Reading an antibody interface with HipA, mutant by mutant

The surface this antibody covers is a patch of helices, loops and a strand edge on the serine/threonine-protein kinase HipA from Chitinophaga, where greasy side chains lie beside charged ones. The sequence shown may be just one domain of the protein. Every structure and binding effect described here comes from computation, and none has been measured.

Target: MYTSGNVYYNRQLAGVIAATTNGYTFTYDAAYLRHPQALPVSLTLPLTEGAYFSQQLFPFFDGLIPEGWLLDIAAKRWGLKTYDRFALLLHTCQDAIGAVSIIPHSSMS

Starting Fv: VH: QVQLQESGAEVMKPGASVKISCKATGYVFEFSPIEWVKQRPGHGLEWIGEIQPEDGETYYNEKFKGKATFTADTSSNTAYMQLSSLTSEDSAVYYCARESFNASYWGQGTTLTVSS VL: DIELTQSPATLSVTPGDSVSLSCRASQSVDSLLHWYQQKSHESPRLLIKYATKLMSGIPSRFSGSGSGTDFTLSINSVETEDFGMYFCQQDSEDYSTFGGGTKLEIK

Folding the sequences together gives this model.
């Protein structure tokens, strides 16, 4: 079971999206933040040190998940419920969607 | 970057068996099926089947049932296809492919030659 | 099995022409129809998934349309790198099939 993913922006590691007991965190990579031309992955997630927290999957990441009949196909393909947004994110976004891709990373928790 | 690296070309005798490997890197191997495709000159592309690496579930083209057997090893991120009872009609290029929602990746192809 | 019939078998064009390649299924495949390009001595490359979804990295001159049994791949203003073979694939239910292919060649 995967509980986190490495978030790449324009093929550079930008940060980590993770599921926790009480919600989700997003944390920018420290090296990414040091780049003078770094861009935020979303206007809703400005560049900052430290973790963002949300009880629900952040709107930016949720918006990457397929919609409509494509969502139904994706959910069927992996045996997932359409409400399991984080699992869908990790299964559908490994290849770039615009500038963003997410590579799942298993946590040893 | 996603890569599928297939095993090298094989020259086999009729009646033998061969096992072609497909090593995947750059993505979570369990999260995408591996498909196998045959291509003979003048015959286009033939879908052999697929394997779901997460649970090992397989689907075969009826033409290849009894001919092809798929396995996957999630510890080495490698899918395998075994072809049994080889004949000259099995001489072809064999591809593995990983399809995702936003991209596709194909191995470089494994040339199998079956000759006496 | 669901048969996919591609037409024409060969299409000879000059760079800059716009073309349409046809794929017809023997029974409905809904929108589970995909398009591939294959150049000589190369692996196939997926262009269009689910009839209309353009894959990442594929030029916008490619587009797909159709549903059910009749599908079209369109190339607006063919470029020299577009010459090669084009295949359709369906993957409804527990199996998949490919069409026989259309060769796009320079006139």
């Amino acid at each position: 079971m995967y509980t986190s993913g490495n978030v790449y922006y324009n093929r550079q590691l930008a940060g980590v999206i993770a599921a926790t007991t009480n919600g989700y965190t997003f944390t920018y990579d420290a090296a990414y933040l040091r780049h003078p031309q770094a861009l935020p992955v979303s206007l809703t997630l400005p560049l900052t040190e430290g973790a963002y927290f949300s009880q629900q999957l952040f709107p930016f990441f949720d918006g990457l998940i397929p919609e409509g009949w494509l969502l139904d196909i994706a959910a069927k393909r992996w045996g997932l419920k359409t409400y399991d947004r984080f699992a869908l994110l990790l299964h559908t976004c490994q290849d770039a969607i615009g500038a963003v891709s997410i590579i799942p990373h298993s946590s040893m928790s | 970057q996603v890569q599928l690296q297939e095993s090298g070309a094989e020259v086999m005798k009729p009646g033998a068996s061969v096992k072609i490997s497909c090593k995947a890197t750059g993505y979570v191997f369990e999260f995408s099926p591996i498909e196998w495709v045959k291509q003979r000159p003048g015959h286009g592309l033939e879908w052999i089947g697929e394997i779901q690496p997460e649970d090992g579930e397989t689907y075969y083209n009826e033409k290849f049932k009894g001919k092809a057997t798929f396995t996957a090893d999630t510890s080495s991120n490698t899918a395998y296809m075994q072809l049994s009872s080889l004949t000259s009609e099995d001489s072809a290029v064999y591809y593995c492919a990983r399809e995702s929602f936003n991209a596709s990746y194909w191995g470089q192809g494994t040339t199998l030659t079956v000759s006496s | 099995d669901i048969e996919l019939t591609q037409s024409p078998a060969t299409l000879s064009v000059t760079p800059g022409d716009s073309v349409s390649l046809s794929c017809r299924a023997s029974q409905s495949v809904d929108s589970l129809l995909h398009w591939y390009q294959q150049k000589s001595h190369e692996s196939p490359r997926l262009l269009i998934k689910y009839a209309t979804k353009l894959m990442s990295g594929i030029p916008s001159r490619f587009s797909g349309s159709g549903s059910g049994t009749d599908f079209t791949l369109s190339i607006n203003s063919v470029e020299t790198e577009d010459f090669g073979m084009y295949f359709c694939q369906q993957d409804s239910e527990d199996y998949s099939t490919f069409g026989g292919g259309t060769k796009l060649e320079i006139k």

Numbering runs sequentially along each chain and follows no antibody scheme. Binder residues are marked VH or VL, and unmarked residues belong to the target. Each mutant is compared with the parent sequence, the best design up to that point.

Q: What happens with VH F101→Y + VL L32→M?

A: The mutant is predicted to impair binding and is dropped. In the parent, VH F101 in CDR-H3 nestles against P66, L70 and A74, while VL L32 in CDR-L1 meets I73. A tyrosine hydroxyl may be awkward in such nonpolar surroundings, but the mutant cannot be placed reliably, and either mutation could be responsible.

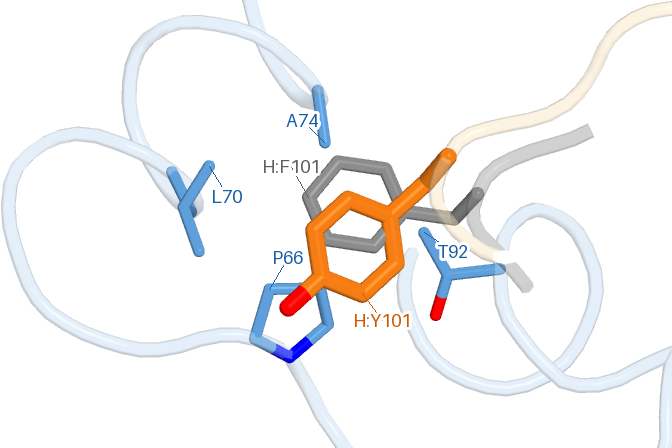
VH F101→Y beside P66, L70, A74 and T92, with the old side chain gray, the new one orange and target residues blue. Each close-up shows one of several predicted models, with close polar atoms joined by dashes; a bond that most other predictions lack is treated as absent in the text.

Q: How does VH G26→N + VL Y50→L fare?

A: It scores level with the parent sequence, which stays. VH G26 only grazes I103, and asparagine finds no lasting partner. In CDR-L2, VL Y50 covers W69, L70 and I73, and leucine keeps W69 and L70, suggesting that a smaller hydrophobic group can serve there.

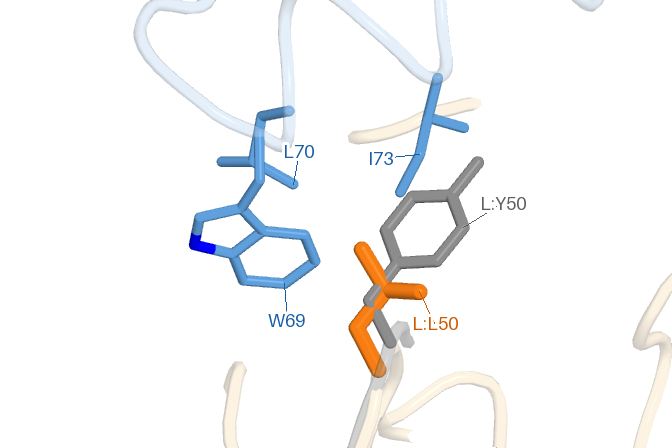
VL Y50→L with W69, L70 and I73.

Q: What about VH Q52→R + VH Y105→H?

A: The modelled interface improves, and both mutations enter the parent sequence. VH Q52 in CDR-H2 has no consistent contact, whereas the longer arginine just reaches R77. VH H105 gives up the tyrosine's hydrogen bond to D95 and merely brushes it, while VH F31 gains contact with Q94. These small shifts do not clearly explain the gain.

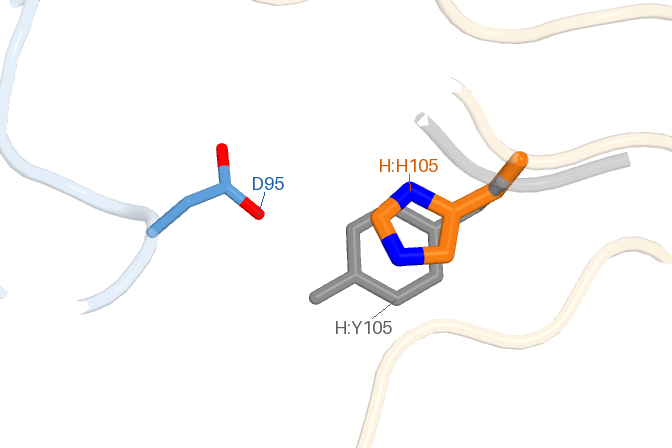
VH Y105→H next to D95.

Q: What is the effect of VH Y27→I + VH S100→T?

A: This is expected to be a weaker binder, so the parent is kept. There, VH Y27 in CDR-H1 skims Q94 and VH S100 in CDR-H3 hydrogen-bonds to D95. Both replacements branch close to the backbone and might alter loop shape, but no dependable model of the complex emerges to show a cause.

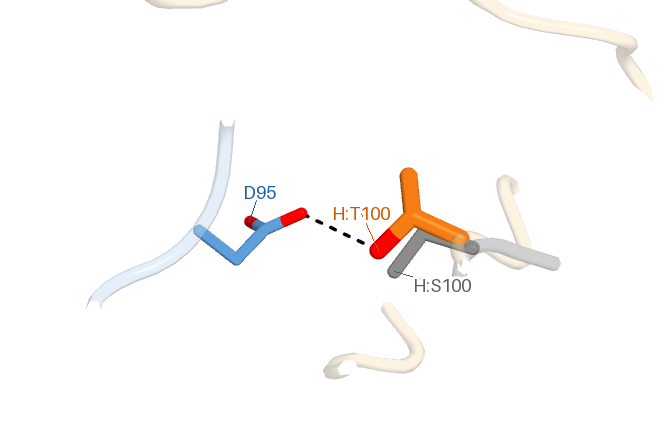
VH S100→T next to D95.

Q: And VL L32→M by itself?

A: Predicted binding is essentially unchanged, and leucine stays. It touches W69 and I73, while the more flexible methionine holds only I73. This tolerance points toward VH F101→Y as the trouble in the first mutant, although the parent has changed since then.

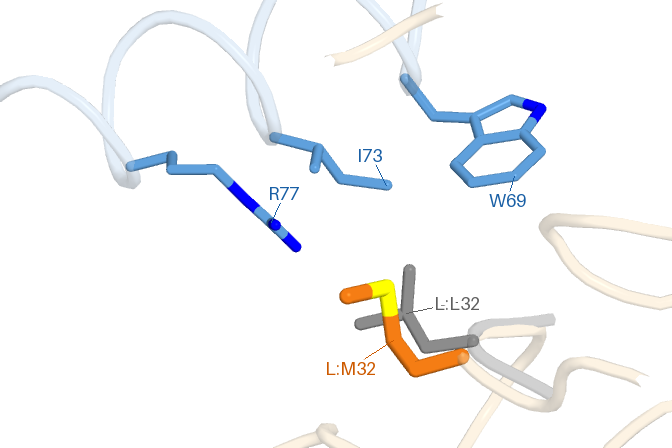
VL L32→M with W69, I73 and R77.

Q: What comes of VH F31→N + VL Y50→D?

A: The modelled interface deteriorates sharply, and neither mutation is kept. VH F31 in CDR-H1 sits among Y2, L90, H91, Q94 and P104, with its backbone hydrogen-bonded to W78, and VL Y50 rests on L70. The mutant has no trustworthy bound arrangement. Trading both rings for short polar groups probably strips away hydrophobic contact, though their shares cannot be separated.

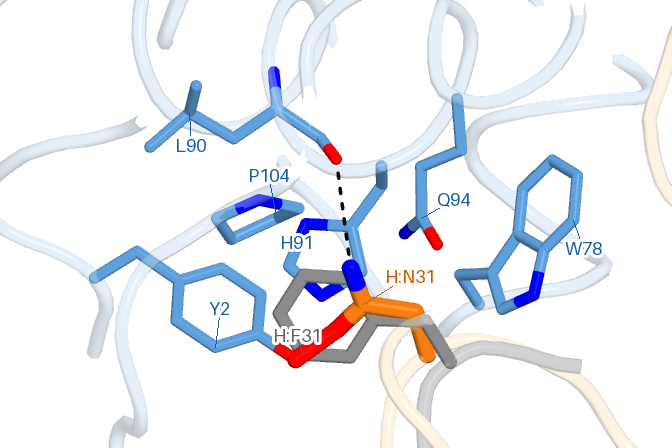
VH F31→N among Y2, W78, L90, H91, Q94 and P104.

Q: What does the charge reversal VL E93→K do?

A: It scores about the same and is set aside. VL E93 in CDR-L3 makes only glancing contact with K76, and lysine makes none that persists, so this charge seems to matter little. Elsewhere, VH E30 gains a hydrogen bond to Y2 and VH F31 loses Q94.

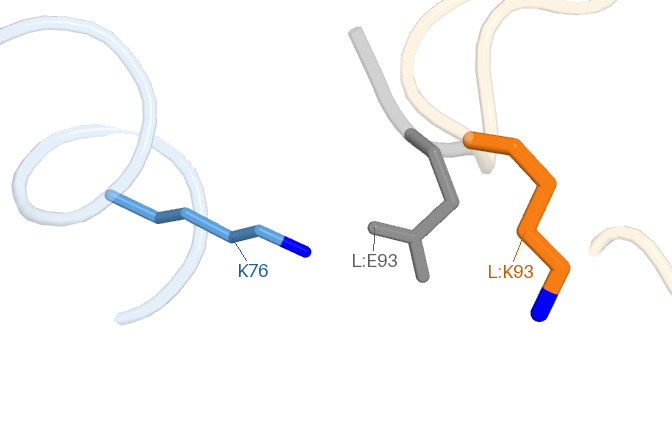
VL E93→K near K76.

Q: How does VH F31→L compare?

A: No real change in affinity is expected, and the parent stands. Leucine retains Y2, H91, P104 and the backbone bond to W78, but loses L90 and Q94. VH V28 also loses its packing against Q94, while VH E30 bonds to Y2. A sizeable hydrophobic side chain appears sufficient here, even without a ring.

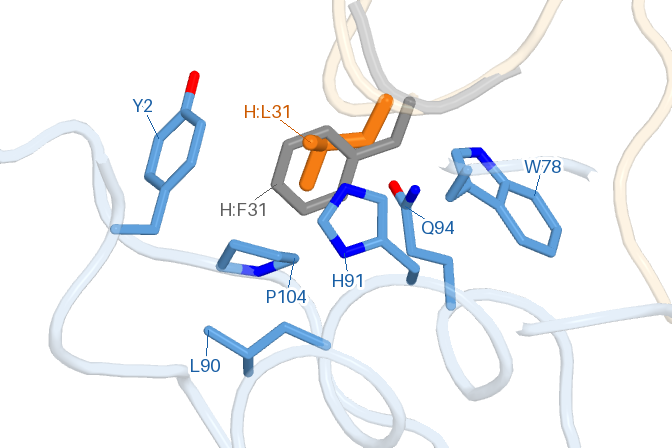
VH F31→L among Y2, W78, L90, H91, Q94 and P104.

Q: What follows from VH R52→Q + VH N102→P?

A: The pair is predicted to impair binding severely and is discarded. VH R52, in light contact with R77, reverts to the starting glutamine. In CDR-H3, VH N102 hydrogen-bonds to the backbone of T92, which proline cannot do. Proline also restricts the loop's shape, making it a plausible suspect, but the mutant's placement is uncertain and neither change is tested alone.

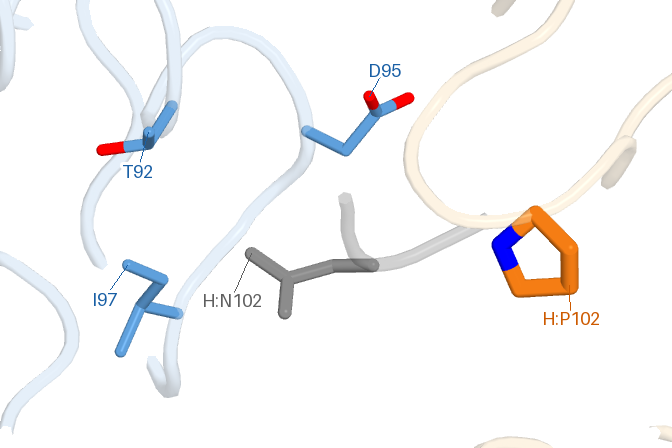
VH N102→P, laid onto the parent's pose, with T92, D95 and I97.

Q: What does VH F31→K bring?

A: It scores far below the parent sequence and goes no further. The phenylalanine's contacts around Y2, L90, H91 and P104 give way to a complex that cannot be modelled with confidence. Since leucine is tolerated, the likely problem is putting a charge into a largely hydrophobic hollow.

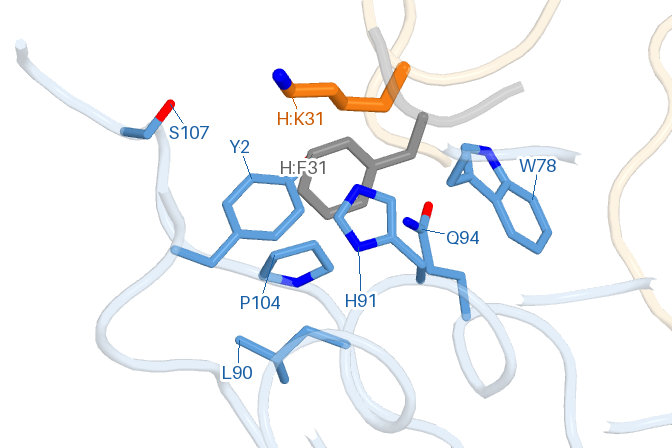
VH F31→K among Y2, W78, L90, H91, Q94, P104 and S107.

Q: How about VH E99→I + VH S100→T?

A: Together they are expected to enhance affinity, and both are carried forward. VH E99 in CDR-H3 hardly reaches R77, but VH I99 hydrogen-bonds to it through the backbone. VH T100 keeps the serine's bond to D95 and, with its extra methyl group, adds contact with W78.

Nearby, VH P33 meets W78, VH E35 forms a salt bridge with R77, and VH R52 bonds to the backbone of K76. VH F31 loses Q94, and VH N102 loses its bond to T92. The binder seems to settle more closely around R77 and W78, though neither mutation can take sole credit.

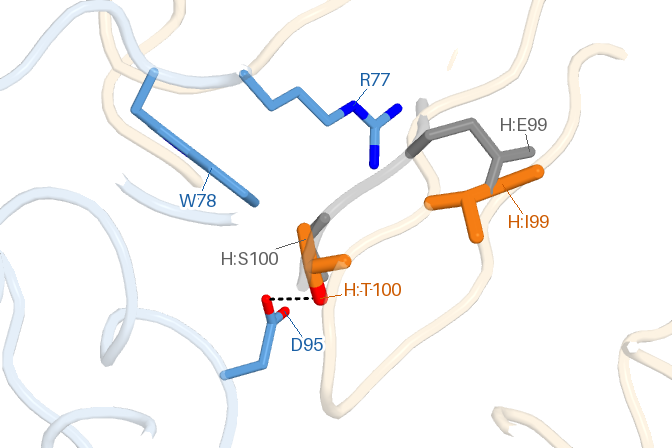
VH S100→T + VH E99→I with R77, W78 and D95.

Q: What results from VH P33→N?

A: A much weaker binder is expected, so proline remains. VH P33 in CDR-H1 lies against R77 and W78, while the asparagine mutant yields no credible binding geometry. Proline probably supplies both a compact nonpolar surface and a stiff backbone, and asparagine offers neither.

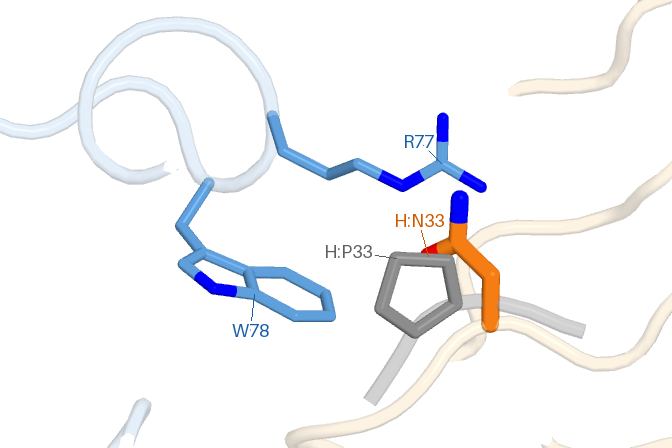
VH P33→N beside R77 and W78.

Q: Where does VH E50→D + VH R52→L land?

A: Below the parent sequence, which is retained. In CDR-H2, the shorter VH D50 preserves the salt bridge with R77. VH R52 bonds to the backbone of K76 and R77 and lies against W78 and G79, but leucine keeps only W78. The bond from VH I99 to R77 also disappears. Losing these hydrogen bonds is a likely cause, although the shortened acid may contribute.

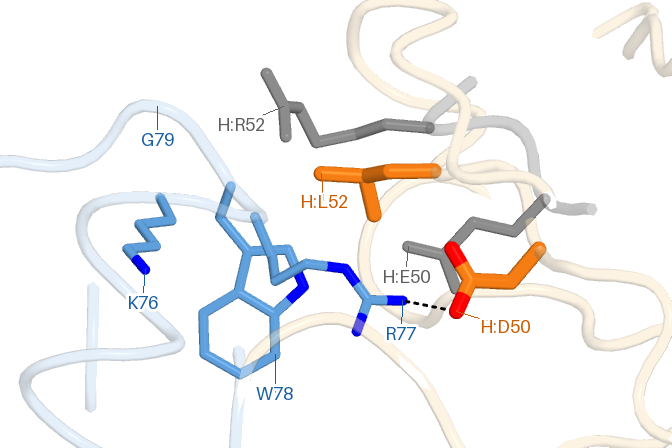
VH R52→L + VH E50→D with K76, R77, W78 and G79.

Q: What does VH Y27→I do on its own?

A: It is predicted to improve binding and joins the parent sequence. Isoleucine skims Q94 just as tyrosine does, while VH E54 gains contact with H91 and VH R52 loses G79, so any benefit looks indirect. This mutation and VH S100→T fared poorly as a pair earlier, yet both now sit in the parent. The background differs by VH E99→I, a sign that effects depend on neighbors.

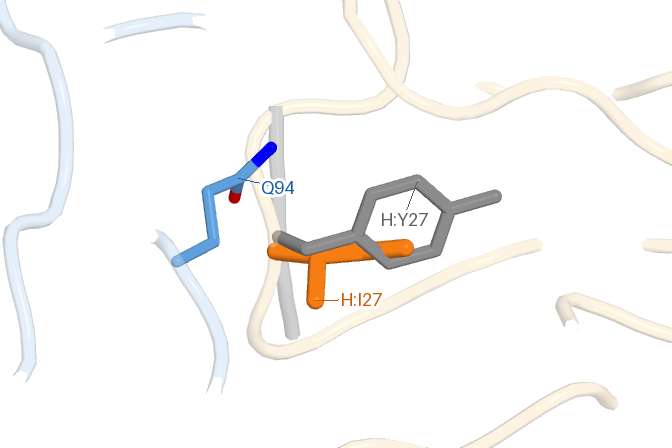
VH Y27→I near Q94.

Q: What is the outcome of VH V28→I?

A: It is expected to reduce affinity, and valine is kept. VH V28 in CDR-H1 contacts Y2, Q94 and P104 and makes a backbone hydrogen bond to Q94. Isoleucine keeps all this and adds I103, so the contacts do not explain the decline. The extra bulk may fit less comfortably.

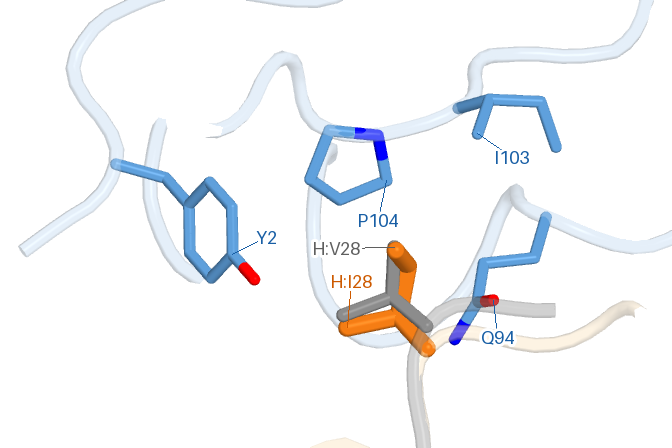
VH V28→I with Y2, Q94, I103 and P104.

Q: What happens with VH F31→Y + VH S104→D?

A: The modelled interface improves, and both are adopted. VH Y31 retains the phenylalanine's contacts with Y2, L90, H91 and P104 and its backbone bond to W78, and adds a hydrogen bond to the backbone of Y2. VH V28 loses its packing against Q94. VH 104 in CDR-H3 has no stable target contact as serine or aspartate. Tyrosine offers the more visible explanation, but the pair is not separated.

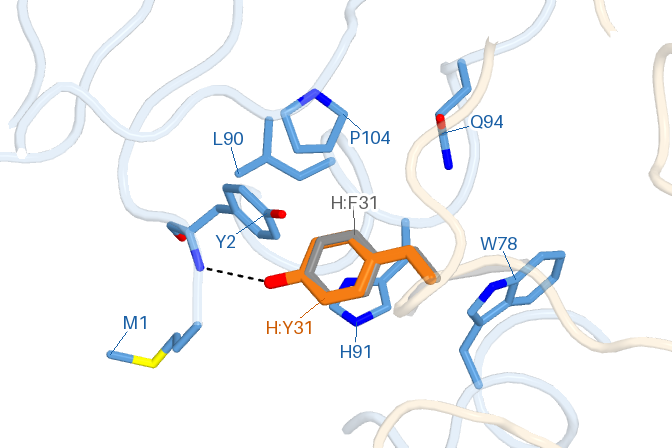
VH F31→Y among M1, Y2, W78, L90, H91, Q94 and P104.

This last mutant is the best design overall, scoring far above the start with a confidently predicted interface. It carries VH Y27→I + F31→Y + Q52→R + E99→I + S100→T + S104→D + Y105→H, with VL unchanged.

Final Fv: VH: QVQLQESGAEVMKPGASVKISCKATGIVFEYSPIEWVKQRPGHGLEWIGEIRPEDGETYYNEKFKGKATFTADTSSNTAYMQLSSLTSEDSAVYYCARITFNADHWGQGTTLTVSS VL: DIELTQSPATLSVTPGDSVSLSCRASQSVDSLLHWYQQKSHESPRLLIKYATKLMSGIPSRFSGSGSGTDFTLSINSVETEDFGMYFCQQDSEDYSTFGGGTKLEIK

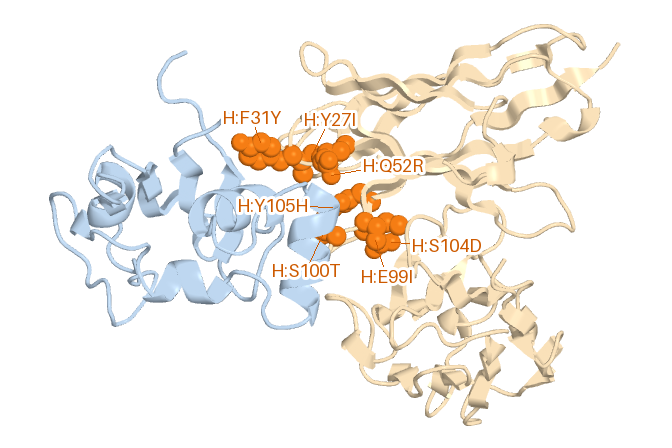
The whole final complex, with the target pale blue, the binder pale orange and side chains that differ from the start as orange spheres.

For this target, the predictions favor a binder that closes around R77 and W78. Acidic VH E35 and VH E50 pair with R77, VH R52 donates hydrogen bonds to the neighboring target backbone, VH I99 adds a backbone bond, and VH P33 supplies a rigid nonpolar surface. D95 takes a salt bridge from VH R98 and a hydrogen bond from the small hydroxyl side chain of VH T100.

The hollow by Y2, L90, H91 and P104 suits a large, uncharged, mostly hydrophobic residue at VH 31, with tyrosine in the best design and compact VH V28 alongside. The patch around P66, L70 and A74 holds VH F101, while VL 32 and VL 50 tolerate some hydrophobic alternatives near W69.

The predictions disfavor lysine at VH 31, asparagine at VH 33 and isoleucine at VH 28. On the weaker evidence of paired mutations, they also caution against asparagine at VH 31, leucine at VH 52, tyrosine at VH 101, proline at VH 102 and aspartate at VL 50.